Mutating a nanobody against IprA from Serratia

The nanobody covered a largely helical surface, edged by loops, on the winged helix-turn-helix domain-containing protein IprA from Serratia. The structures and binding effects described here were computed, so they are plausible estimates and not measurements.

Target sequence: MDYQIMAAEITLTPLKKNAPALFTQDDKPTEHILALQHALTPFGKKCSFPAGKKIRLFHNGIRHWFLLQSGEMSACRDSDGLKIANFREPSLAGIAETFYPKELLFFLAESPVELLMYQESDVLETLARENLWQSLVYIQAYIIQTLSIRDKLLSGNDTYEIVCNHLHMLMNEKEAFRLSTTVPRYIQQRTQLSRSGIMKILSDLRKGDYITIEKGILYAVNRLPKRY

Starting nanobody: QVQLVESGGGLVQAGASLRLSCAASGSTSNIRILLMGWYRQAPGKQRELVAAIFPRIGIINYADSVKGRFTISRDRAKNMVYLQMNSLKPEDTAVYYCNFVYISRGDREESWGQGTQVTVSS

Numbering runs sequentially along each chain, without an antibody scheme. At the centre of the site lay a target helix presenting the acidic E31, the nonpolar L34 and A35, and the histidines H32 and H38. Every mutation was in the nanobody, and each step was compared with the reference, the best design up to that point.

Step 1. It was through L to F at position 35 (CDR1) and R to N at position 108 (CDR3) that the binder was modified, and its predicted affinity fell sharply. The leucine had rested against target H38, while the arginine had formed a salt bridge with target E89 and lain against P90. One side chain grew and the other lost reach and charge, but without a reliable pose neither could be singled out.

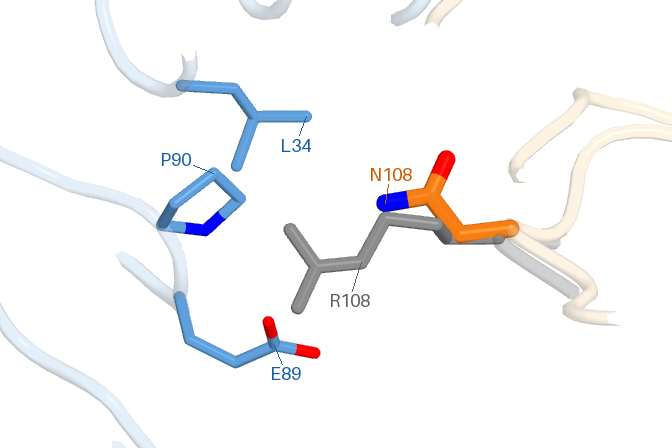
R to N at position 108, laid onto the reference pose near target L34, E89 and P90, with the old side chain gray, the new one orange and target residues blue. The close-ups each come from a single predicted structure, whose polar contacts are dashed; some don't hold up in repeat predictions, and the text doesn't count them.

Step 2. The variant with F to Y at position 54 (CDR2) and R to Q at position 108 was predicted to be strongly affinity-lowering. The phenylalanine had covered target L34, A35 and H38. Tyrosine added a hydroxyl that may have fitted poorly there, and glutamine could not keep the salt bridge to target E89. The binder's placement became uncertain.

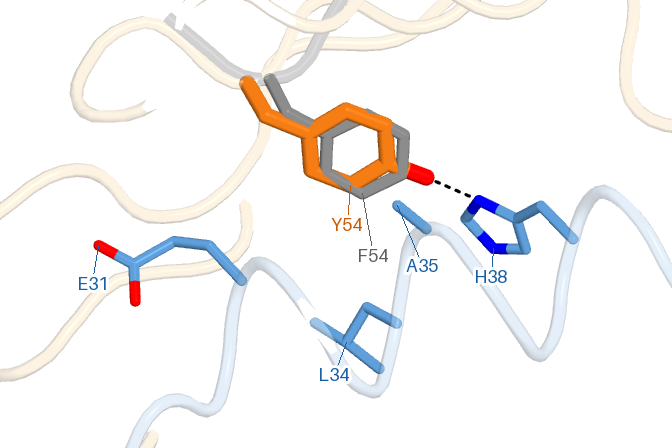
F to Y at position 54, with target E31, L34, A35 and H38.

Step 3. Modelled with the target, the variant with R to Y at position 32 (CDR1) and I to R at position 57 (CDR2) seemed a far weaker binder. The original arginine had paired with target E31 and hydrogen-bonded to the backbone of D26 and K28; the isoleucine had touched target E31 and H32. No credible complex emerged, suggesting that a positive charge at 57 could not make up for what was removed.

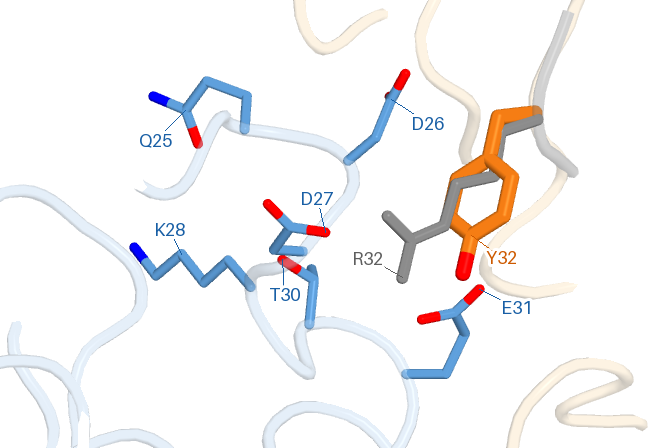
R to Y at position 32, laid onto the reference pose near target D26, K28 and E31.

Step 4. When it came to T to I at position 28 (CDR1) and F to K at position 54, predicted binding got much worse. The threonine had made no lasting contact with the target. Lysine put a flexible, positive chain where a ring had covered target L34, A35 and H38, which made it the likelier cause, although no dependable pose was available to confirm this.

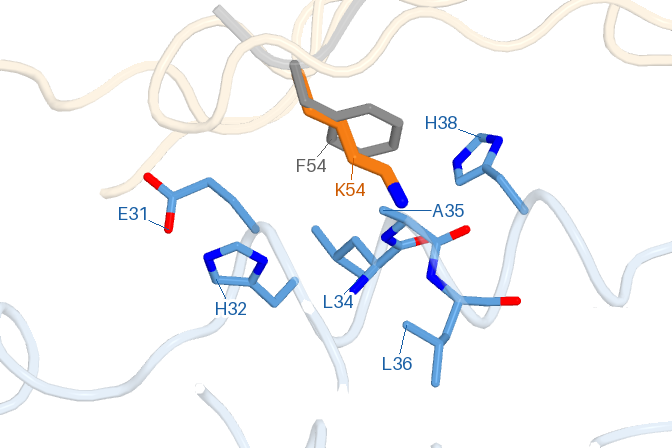
F to K at position 54, laid onto the reference pose near target E31, L34, A35 and H38.

Step 5. The mutations R to T at position 56 (CDR2) and R to H at position 108 modified the binder, and its computed affinity dropped steeply. The arginines had formed salt bridges with target E31 and E89, respectively. Shorter, largely neutral replacements were unlikely to sustain either, and the binder found no settled position.

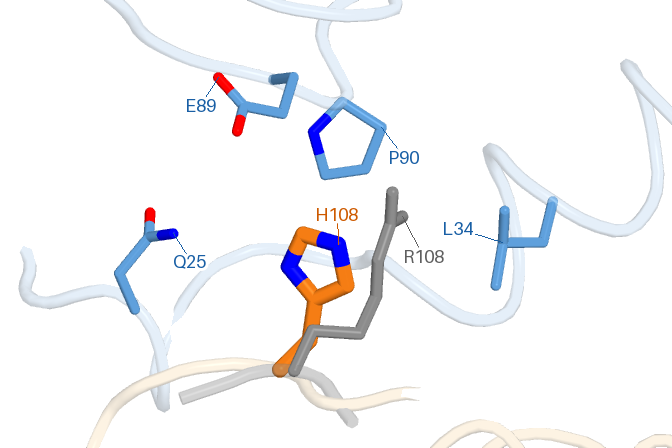
R to H at position 108, with target Q25, L34, E89 and P90.

Step 6. The pairing of F to Y at position 54 with I to N at position 57 was classed as heavily affinity-lowering in the prediction. Both original residues had laid nonpolar surface against the central target helix, from E31 to H38. Added polar groups may have been costly to bury there, but the model gave no trustworthy arrangement to inspect.

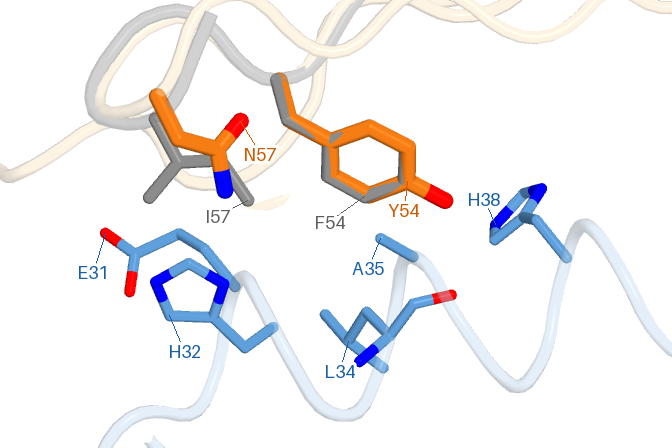
I to N at position 57 and F to Y at position 54, laid onto the reference pose near target E31, H32 and H38.

Step 7. In the modelled complex, the variant with L to I at position 35 and I to F at position 57 appeared a much weaker binder. The original side chains had met target H38 and the target E31–H32 pair, respectively. Both replacements remained hydrophobic, yet the pose became unreliable, so shape probably mattered as well.

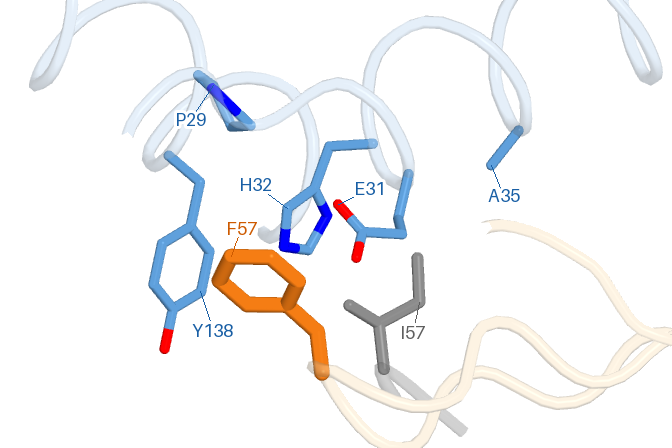
I to F at position 57, with target P29, E31, H32 and Y138.

Step 8. As for I to L at position 103 and D to E at position 107, both in CDR3, predicted binding got better. Neither original residue had held a steady contact. The leucine now grazed target Q25 and D26, and the glutamate formed a salt bridge with target K174, plausibly because it reached farther than aspartate. Both mutations entered the reference, their separate contributions unknown.

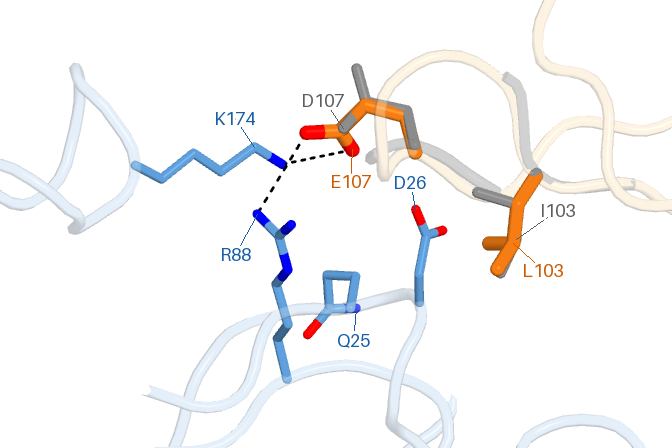
I to L at position 103 and D to E at position 107, with the old binder laid onto the new pose near target Q25, D26 and K174.

Step 9. Through L to S at position 35 and F to E at position 54 the binder was altered again, and its predicted affinity fell a long way. Both original side chains had touched target H38, and the phenylalanine also L34 and A35. With polar residues in their place, no convincing pose formed in this background, and the step was discarded.

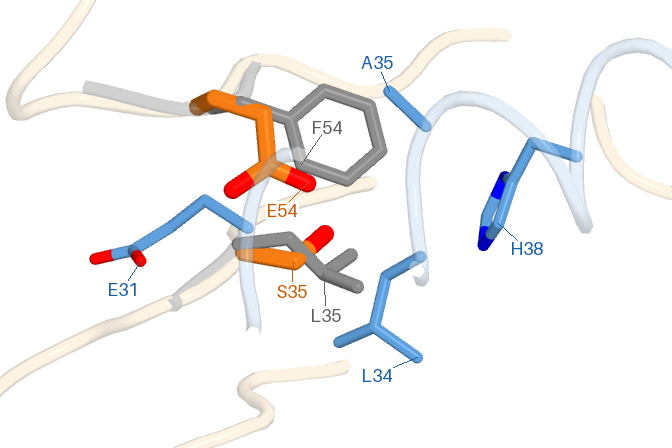
F to E at position 54 and L to S at position 35, laid onto the reference pose near target L34, A35 and H38.

Step 10. The combination of R to Y at position 32 and F to Y at position 54 was computed to be severely affinity-lowering. It removed a charged partner of target E31 and added a hydroxyl to the ring covering target L34, A35 and H38. As in earlier variants carrying either tyrosine, the complex was poorly defined, but neither had been tested alone.

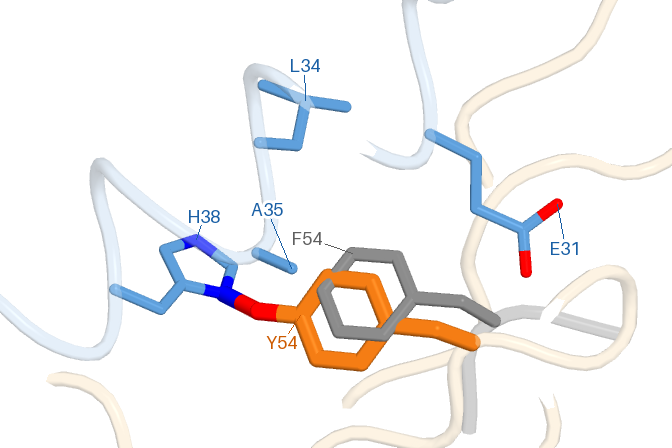
F to Y at position 54, beside target E31, L34, A35 and H38.

Step 11. Modelled against IprA, the variant with I to L at position 53 (CDR2) and I to V at position 57 looked a far weaker binder. Position 53 had no consistent target contact, while I57 had fitted against target E31 and H32. Shortening that side chain may have loosened the fit, or the leucine may have disturbed the loop; the uncertain pose left both possibilities open.

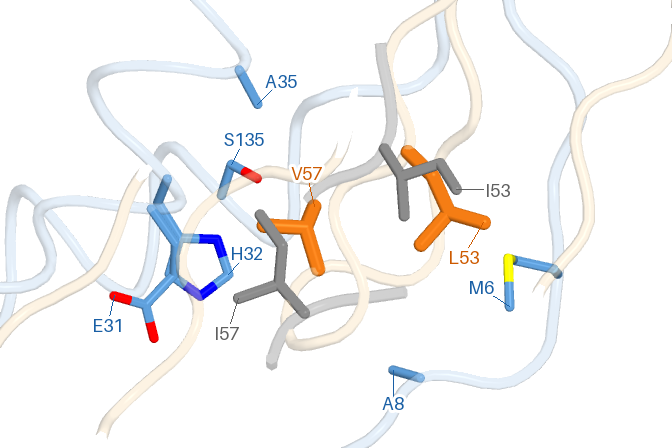
I to V at position 57 and I to L at position 53, with target E31, H32 and A35.

Step 12. With N to S at position 61 (CDR2) and R to I at position 108, binding was predicted to get better. The asparagine had by then only brushed target H38 and A39, whereas the serine lay against target Y3. Isoleucine gave up the salt bridge to target E89 but kept contact with the nonpolar ring of P90, so that bridge was evidently dispensable here. The target's N-terminus also engaged elsewhere: binder L49 met M1, binder I59 met Y3, and binder I60 formed a backbone-to-backbone hydrogen bond with Q4. Both mutations were carried forward.

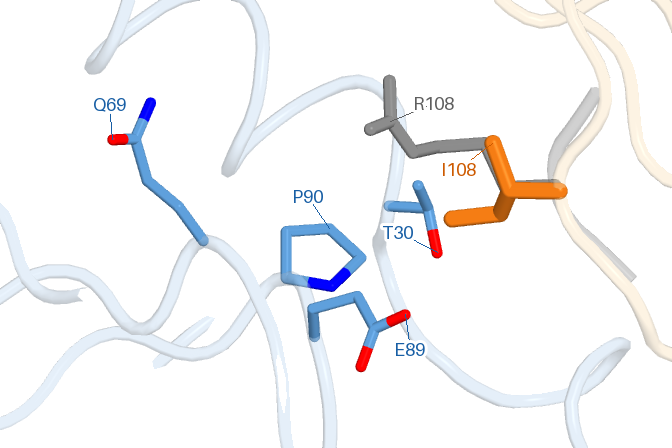
R to I at position 108, with target T30, E89 and P90.

Step 13. It was by L to F at position 35 and G to R at position 106 (CDR3) that the binder next changed, and its modelled affinity fell. Phenylalanine did not keep the leucine's contact with target H38. The glycine backbone had hydrogen-bonded to target R88, whereas arginine leaned on target T24. Binder I59 also lost target Y3, and binder E107 lost target K174. Replacing a flexible glycine may have reshaped CDR3.

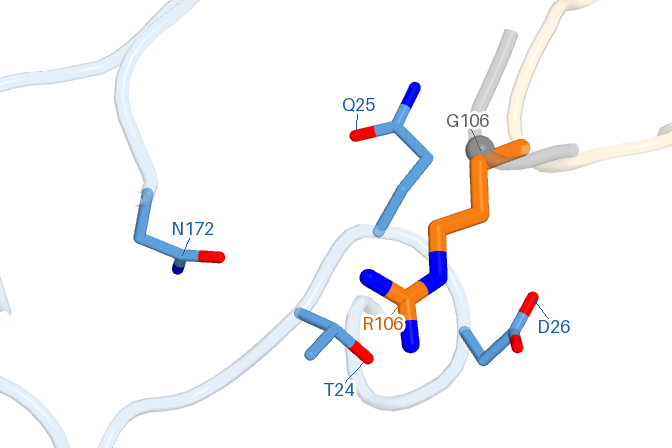
G to R at position 106, with target T24, Q25, D26 and N172.

Step 14. The variant with L to S at position 35 and F to E at position 54, made on the current reference, was predicted to be affinity-enhancing. Serine only skimmed target L34 and H38. Glutamate retained the ring's contacts with target E31, L34 and A35, and replaced packing on H38 with a hydrogen bond, a natural pairing for carboxylate and imidazole. The pose shifted, bringing binder L49 and A52 onto target H38 and binder I59 onto target A35. In exchange, binder R32 lost target K28, binder L34 lost target L34, and binder L49 left target M1. Both mutations were kept. The same pair had fared badly in step 9, so its effect apparently depended on the mutations from step 12.

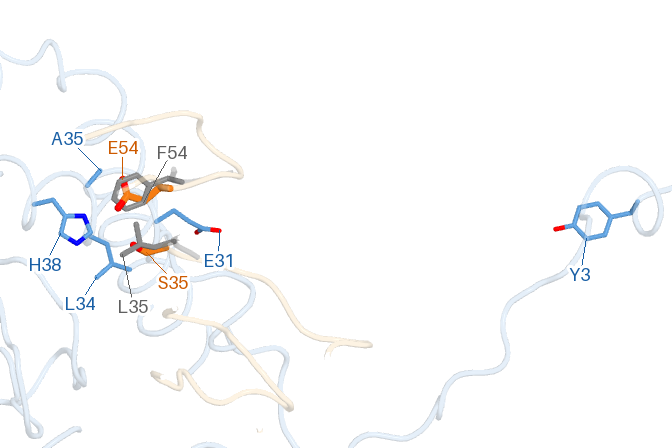
F to E at position 54 and L to S at position 35, with target E31, L34, A35 and H38.

Step 15. In its modelled complex, the variant with I to L at position 57 and G to N at position 106 seemed a much weaker binder. The isoleucine had sat against target E31 and H32, and the glycine had lightly touched target Q25. Altered branching or a less flexible CDR3 could have been responsible, but no secure pose was obtained.

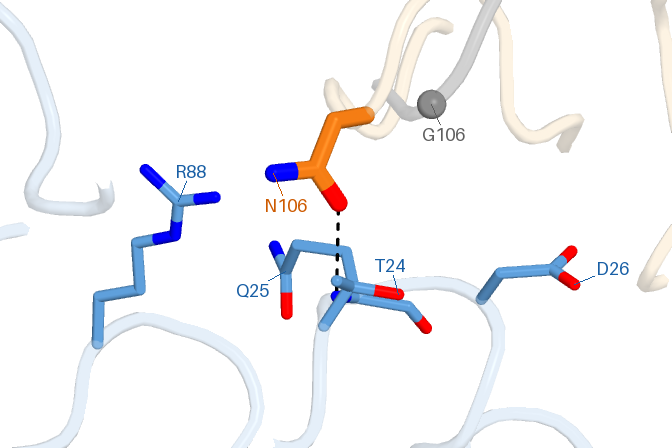
G to N at position 106, with target T24, Q25, D26 and R88.

The best design was the product of step 14, with S35, E54, S61, L103, E107 and I108. It was predicted to bind far better than the start, although its interface was modelled with only moderate confidence.

Final nanobody: QVQLVESGGGLVQAGASLRLSCAASGSTSNIRILSMGWYRQAPGKQRELVAAIEPRIGIISYADSVKGRFTISRDRAKNMVYLQMNSLKPEDTAVYYCNFVYLSRGEIEESWGQGTQVTVSS

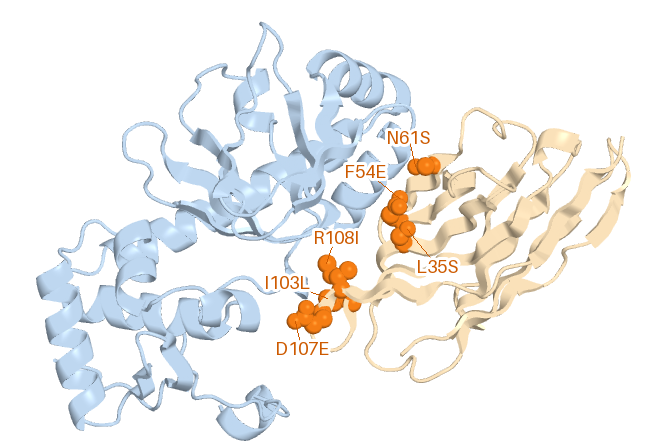
The final complex, with the target pale blue, the binder pale orange and the side chains that differ from the start as orange spheres.

The predictions favored a binder centred on the target helix from E31 to H38. Positive side chains at binder positions 32 and 56 paired with target E31, and binder K67 paired with target E130. Binder E54 hydrogen-bonded to target H38, which binder L49, A52 and S61 surrounded. Aliphatic binder residues supplied most other packing: L34 on target T30 and E31, I57 on E31 and H32, I59 on A35 and L132, V101 on L34, L103 on Q25 and D26, and I108 finally on T30.

The predictions disfavored variants that replaced binder R32, R56, I57 or G106, or that placed tyrosine or lysine at 54 or phenylalanine at 35, although each was tested only alongside another mutation. At 108 they favored isoleucine over the short polar replacements, with the same caveat. They favored serine at 35 with glutamate at 54 only once S61 and I108 were present.